Scientist: The target is a bacterial PhoU domain-containing protein, with this sequence: MDPVTLETTIKVHLKEIRERLDHAASIARAAQTCAHTGDIEKGVEIALDIEQLIYEVNTLLNAASLVNRISKT

The starting design is an 80-residue minibinder: SKIEEIIIAIMDQAKKYMKNLEKTKSPSLKKSIALYLKFLLEKLEKMKPEIEDDPEYEELAKEAIKNISEMKKTIEKYSQ

Structure prediction before any mutation:
Amino acid sequence: MDPVTLETTIKVHLKEIRERLDHAASIARAAQTCAHTGDIEKGVEIALDIEQLIYEVNTLLNAASLVNRISKT
Amino acid sequence: SKIEEIIIAIMDQAKKYMKNLEKTKSPSLKKSIALYLKFLLEKLEKMKPEIEDDPEYEELAKEAIKNISEMKKTIEKYSQ
């Protein structure tokens, strides 16, 4: 793969990581606010949407990390 | 061995793309995934001959053949 194309691909991965973490933080703030008003069950229900975002972030991050492991071969 | 570890890591990453990012709607991410998987596929195909005829790695070689087929399908899916 062309080095410029690989660089562009990784930049897209990092952007998608940042976007998902921003989204998860927004969800967490909403869940925390809901729980603070005493509605613990609803707060937890809201927070469950974070789980999928975290899975996606981990996948994208592992992709970037793997480039370094491969380049050392 | 280091070659074995890299092959396993490539296969695991390809499976995670299919599991965790299957339903992404981002066109730029879809294209990025396809390009990245093409990079991984090129590396995996270059490494496969190093284990292909080695009895110690018989099961890993079988998994690599299967994973290469799945990666090609995923690349096609995200290239659309």

Where do they meet?

Colleague: The binder's first two helices lie across a mostly helical surface, which includes the target's His13 and Glu16 and its stretch from Glu56 to Thr73. All structures and binding effects here are predicted by a model, and none is an experimental observation. Each candidate is made from the best design so far, the template.

Scientist: What does I6L+N20Q do?

Colleague: Predicted binding is stronger, and this becomes the template. On binder helix 1, Leu6 keeps isoleucine's contact with target Thr73 and adds Ile70, a good hydrophobic match. Gln20 only grazes target Thr59, whereas Asn20 hydrogen-bonds to it and, through its backbone, to Gln52. The added packing may outweigh those bonds, but the swaps are not tested separately.

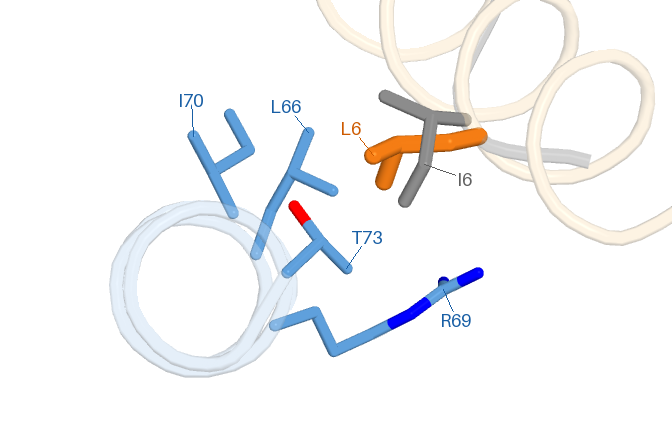
I6L, with the old side chain gray, the new one orange, and target Leu66, Arg69, Ile70 and Thr73 blue. Dashes in these pictures mark polar contacts in a single prediction; the discussion ignores those that don't recur across predictions.

Scientist: And Y17F+K38E+E42R?

Colleague: Predicted binding is far weaker, so the template stays. The candidate cannot be placed reliably on the target. Phenylalanine lacks the hydroxyl that lets binder Tyr17 hydrogen-bond to target His13, and the other swaps reverse charges on helix 2 beside target Met1, whose backbone bonds to binder Glu42. Any of these could matter.

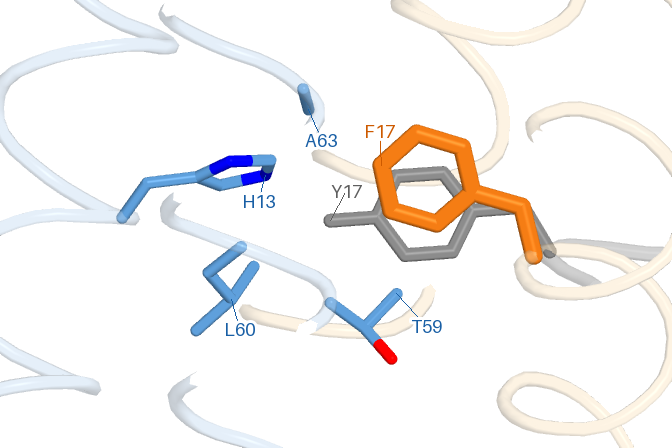
Y17F beside target His13, Thr59, Leu60 and Ala63.

Scientist: What about I33L alone?

Colleague: It makes predicted binding much weaker and is dropped. Ile33, on binder helix 2, has no steady target contact, yet with leucine the binding arrangement becomes uncertain. The contacts do not explain this.

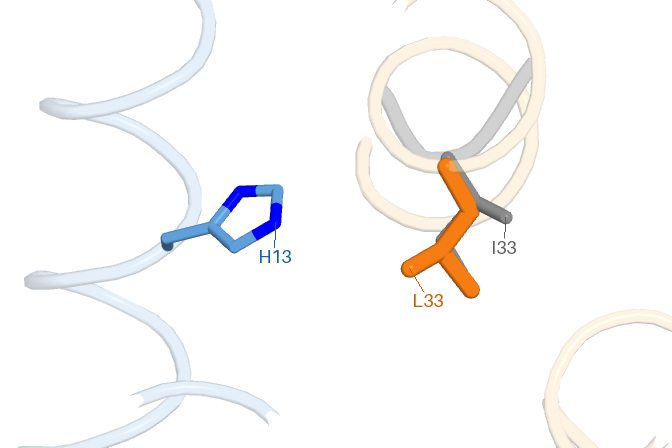
I33L with target His13.

Scientist: How does L29Y+S32A fare?

Colleague: Far weaker binding is predicted, and neither swap is kept. On the template's helix 2, Leu29 rests against target Glu16, while Ser32 hydrogen-bonds to target His13 and the backbone of Thr9. Alanine cannot make those side-chain bonds and tyrosine needs more room, but with no dependable structure, the cause stays open.

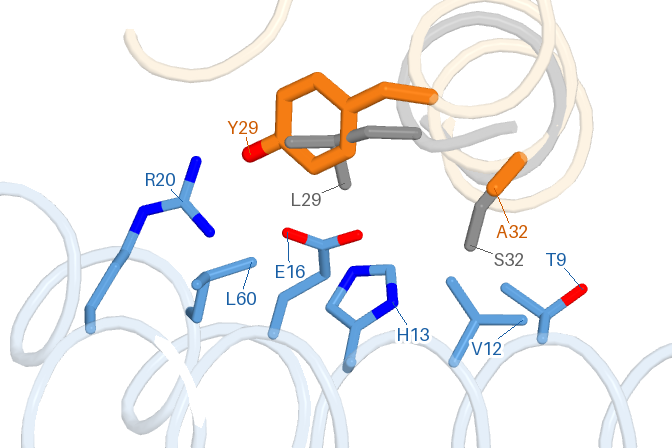
L29Y+S32A laid onto the earlier design's pose, near target Thr9, Val12, His13 and Glu16.

Scientist: What happens with E5Y+K16H+S28D?

Colleague: Predicted binding is again much weaker, leaving the template unchanged. The old binder residues make only glancing contacts: Glu5 with target Arg69, Lys16 with Thr59 and Asn62, and Ser28 with Val12. These hardly explain why the candidate finds no clear placement, though each swap alters charge.

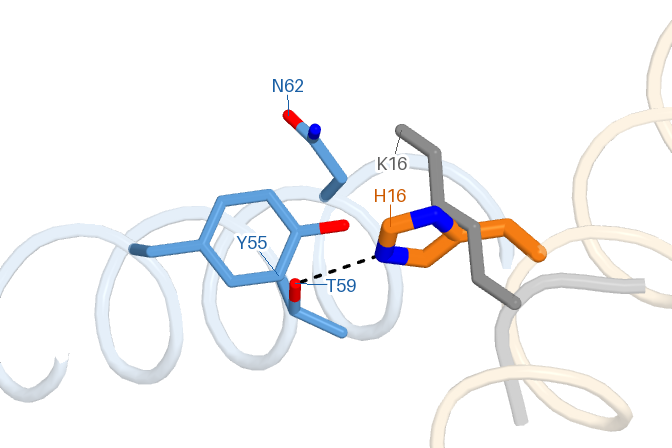
K16H near target Tyr55, Thr59 and Asn62.

Scientist: And M47F?

Colleague: This gives stronger predicted binding and is carried forward. Met47, on binder helix 2, has no lasting contact with the target, while phenylalanine reaches its Ile70. Binder Leu6 loses its own contact there, so the rigid ring may simply cover that hydrophobic side chain better.

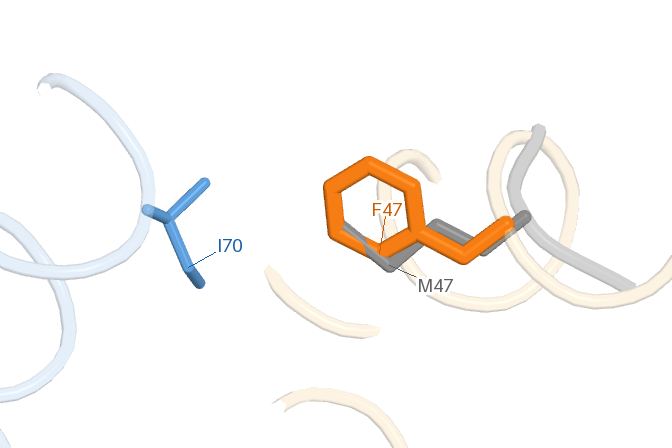
M47F beside target Ile70.

Scientist: What comes of S28D+K38H+F47L?

Colleague: Predicted binding is far weaker, so the template keeps Phe47. The smaller Leu47 does not reach target Ile70, and binder positions 28 and 38 lose their faint contacts with target Val12 and Met1. Binder Leu6 also parts from target Arg69. Losing the ring plausibly contributes, although S28D has now appeared in two poor candidates.

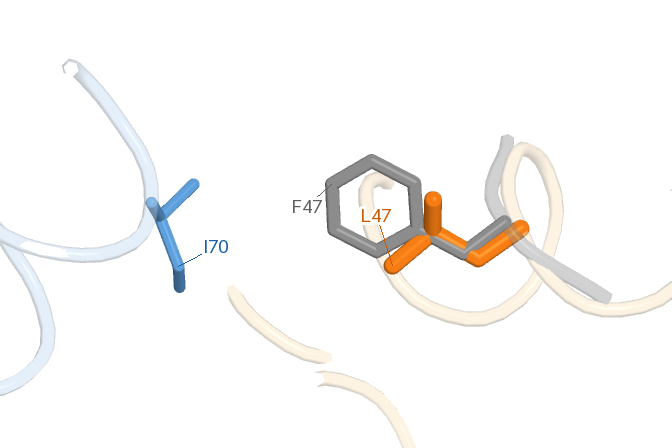
F47L beside target Ile70.

Scientist: How about S26D+L29Y+Y36G?

Colleague: Binding is predicted to be stronger, and all three enter the template. In the binder's loop, Ser26 only brushes target Glu16, whereas the negative Asp26 forms a salt bridge with target Arg20. Tyr29 trades leucine's contact with Glu16 for the target's Arg20, Glu56 and Leu60. Gly36, on helix 2, gives up tyrosine's packing against target Ala63 and Val67 and its bond to the Ala63 backbone.

The binder seems to shift, since its Gln20 now engages target Tyr55 and Thr59, while its Ser32 leaves Thr9 and Val12. Removing the bulky Tyr36 may permit this. L29Y was also in a rejected candidate, so its partners appear to matter.

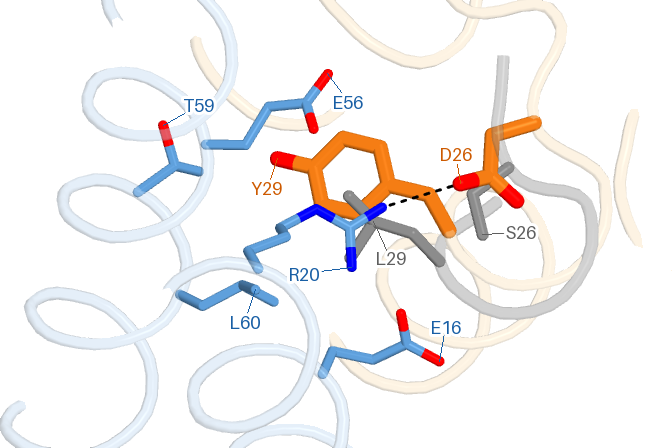
L29Y and S26D, with the old binder laid onto the new pose, near target Glu16, Arg20, Glu56 and Leu60.

Scientist: What does K2E do?

Colleague: Predicted binding is essentially unchanged, and the template keeps Lys2. At this end of binder helix 1, either residue merely skims target Thr73, so charge seems to matter little.

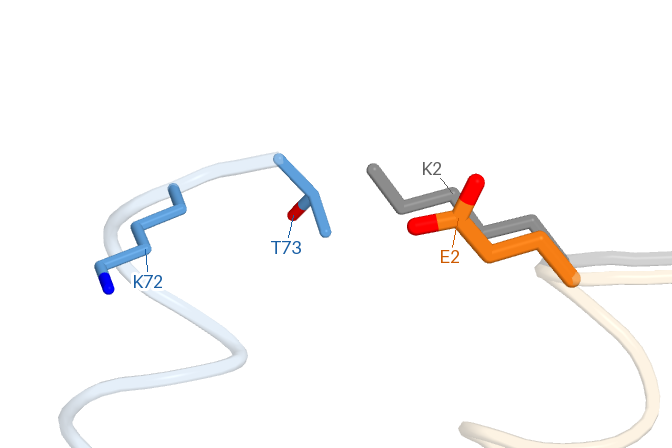
K2E near target Lys72 and Thr73.

Scientist: And I10H?

Colleague: Much weaker predicted binding rules it out. Ile10, on binder helix 1, sits against target Ile70, and with histidine no reliable complex emerges. A polar ring probably suits this hydrophobic spot poorly.

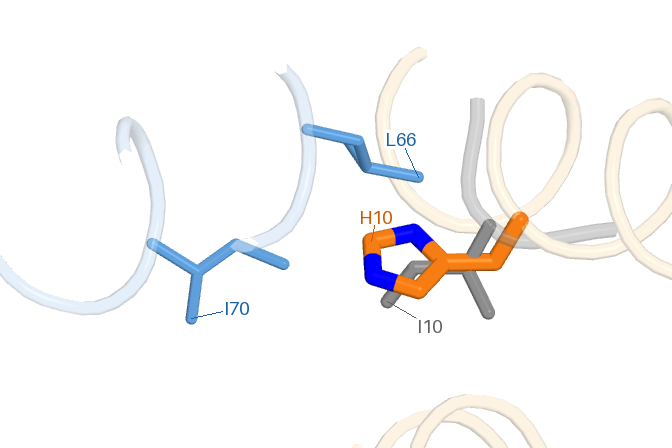
I10H beside target Leu66 and Ile70.

Scientist: What about S32M+K38W+F39E?

Colleague: The prediction is far weaker binding, and the template stands. Its Phe39, on helix 2, lies among target Val4, Thr5, Leu6 and Val67, where burying glutamate's charge should be costly. But methionine also removes binder Ser32's bond to target His13, and tryptophan adds bulk beside target Val4. The candidate's placement is too uncertain to separate these effects.

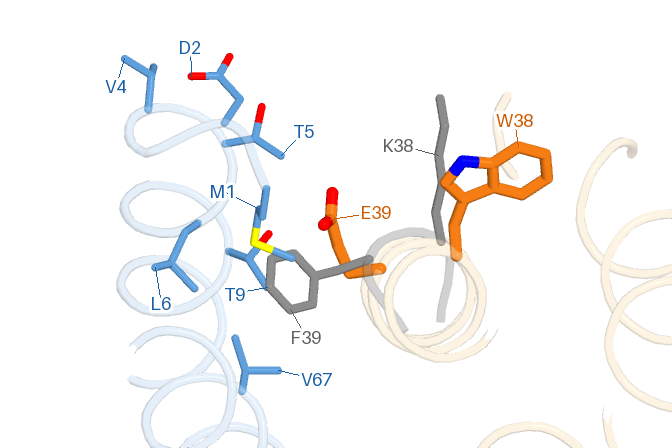
F39E and K38W near target Val4, Thr5, Leu6 and Val67.

Scientist: How does S32A+K43A+E58K turn out?

Colleague: Predicted binding is stronger, making this the template. Binder Ala32 loses serine's bond to target His13 and only brushes that area. Ala43, on helix 2, keeps lysine's contact with target Ile70 without bringing a charge near it. Position 58, on helix 3, has no steady contact either way.

Elsewhere, binder Ile10 gains target Leu66, while helix 2 loses contact with target Val4. No single swap can take the credit, but Ser32's hydroxyl is evidently dispensable in this setting.

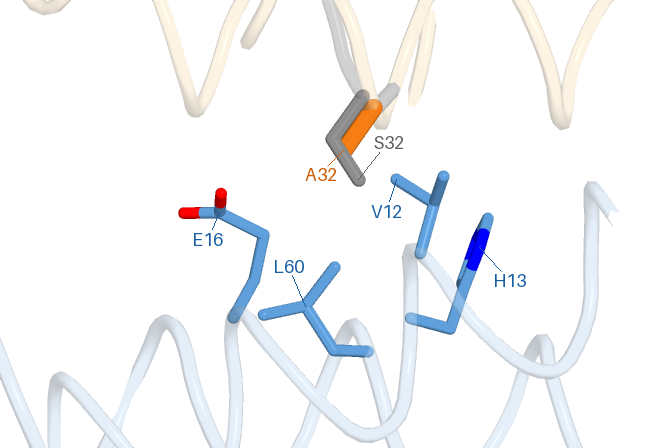
S32A among target Val12, His13, Glu16 and Leu60.

Scientist: And I10K+A32I+F39W?

Colleague: Predicted binding becomes much weaker, and the candidate, which has no trustworthy pose, is set aside. Lysine puts a charge where binder Ile10 meets target Leu66 and Ile70, echoing the polar histidine there. Isoleucine may also crowd position 32, and tryptophan may overfill Phe39's space among target Met1, Leu6, Val67 and Ile70.

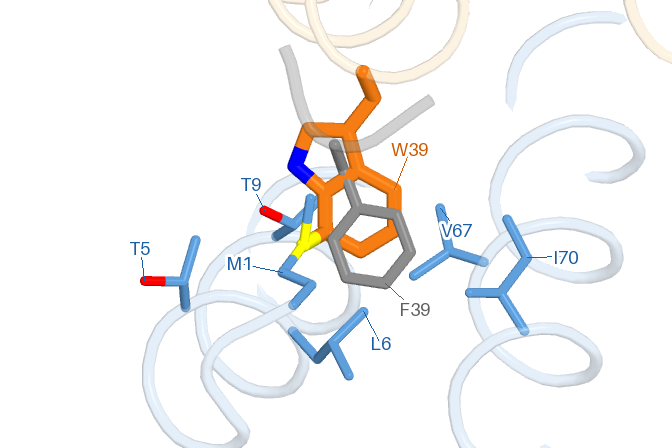
F39W among target Met1, Leu6, Val67 and Ile70.

Scientist: What happens with A34L+T74S?

Colleague: Stronger binding is predicted, so both are kept. Neither position, on binder helices 2 and 3 respectively, has steady target contact before or after. Binder Lys16 gains contact with target Thr59, and binder Leu35 loses target Thr9. The effect may be indirect, as the contacts give no clear reason.

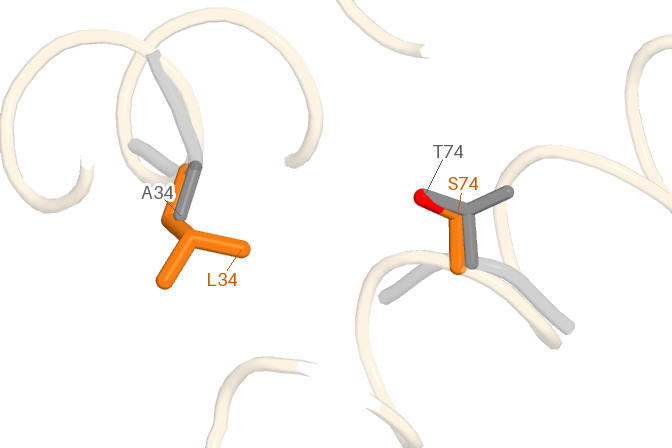
A34L+T74S, with no target residue close enough to be drawn.

Scientist: How about Y17N+Y29F?

Colleague: Predicted binding is weaker, and the template stays. Binder Phe29 retains tyrosine's contacts with target Arg20, Glu56 and Leu60. The shorter Asn17 loses the bond to target His13 and scarcely reaches Thr59 and Ala63, while binder Gln20 loses its bond to target Tyr55. Position 17 looks the likelier cause.

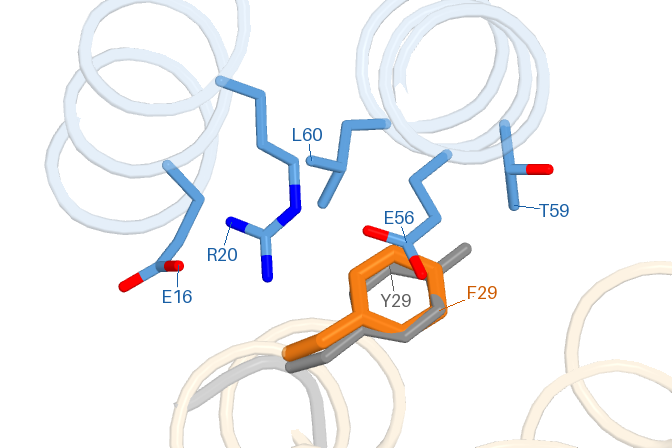
Y29F near target Arg20, Glu56 and Leu60.

Scientist: And Y17N+Y29L+K46E?

Colleague: This too has weaker predicted binding and is dropped. Binder Asn17 again gives up the His13 bond and close packing, while Leu29 keeps tyrosine's target partners. Position 46, on binder helix 2, makes no steady contact with either charge.

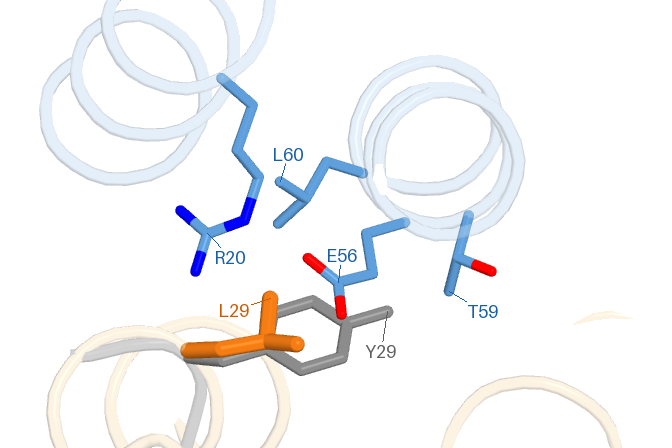
Y29L near target Arg20, Glu56, Thr59 and Leu60.

Scientist: What does Y29L do alone?

Colleague: Predicted binding is about the same, so Tyr29 remains. Leucine meets the same target residues, Arg20, Glu56 and Leu60, suggesting that no ring is needed. Binder Gln20 loses its bond to target Tyr55 here too, at little apparent cost. That points to Y17N in the previous two candidates, although it is never tested alone.

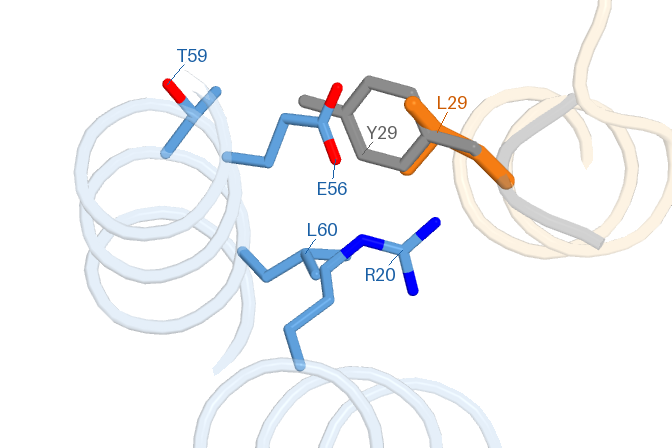
Y29L as a single swap, with target Arg20, Glu56, Thr59 and Leu60.

Scientist: Which design is best overall?

Colleague: The template carrying I6L+N20Q+S26D+L29Y+S32A+A34L+Y36G+K43A+M47F+E58K+T74S. Its predicted binding is far stronger than the starting design's, and its interface is modelled with confidence. Its sequence is: SKIEELIIAIMDQAKKYMKQLEKTKDPSYKKAILLGLKFLLEALEKFKPEIEDDPEYKELAKEAIKNISEMKKSIEKYSQ

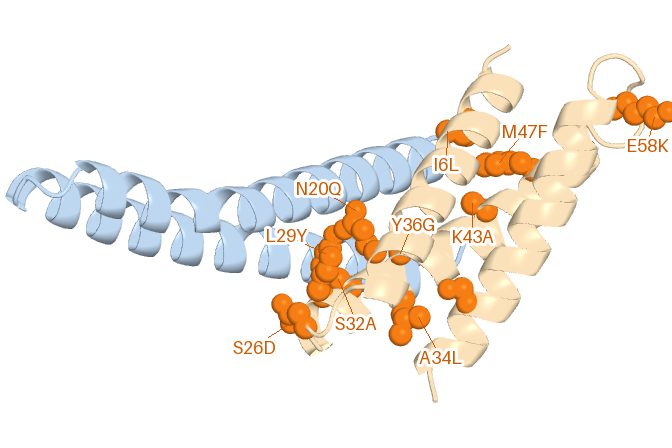
The final complex, with the target pale blue, the binder pale orange, and side chains that differ from the start as orange spheres.

Scientist: So what does this target want from a binder?

Colleague: The predictions favor hydrophobic cover over the target's Leu66, Val67 and Ile70, supplied by binder Leu6, Ile10, Phe39, Leu40, Ala43 and Phe47. Single swaps support a nonpolar side chain at 10 and an aromatic ring at 47.

In the middle, they favor binder Tyr17, which combines packing with a hydrogen bond to target His13, alongside Gln20 against target Tyr55 and Thr59. At the other end, they favor an acidic residue at binder position 26 facing target Arg20, and tyrosine or leucine at 29. Small residues at 32 and 36 suit the final arrangement, though both arrive with other swaps.

The predictions argue against polar or charged residues at 10 and, less directly, against shortening Tyr17, enlarging Ala32, putting aspartate at 28, or replacing Phe39 with glutamate or tryptophan. They also favor keeping Ile33, where even leucine is costly despite the lack of a steady target contact.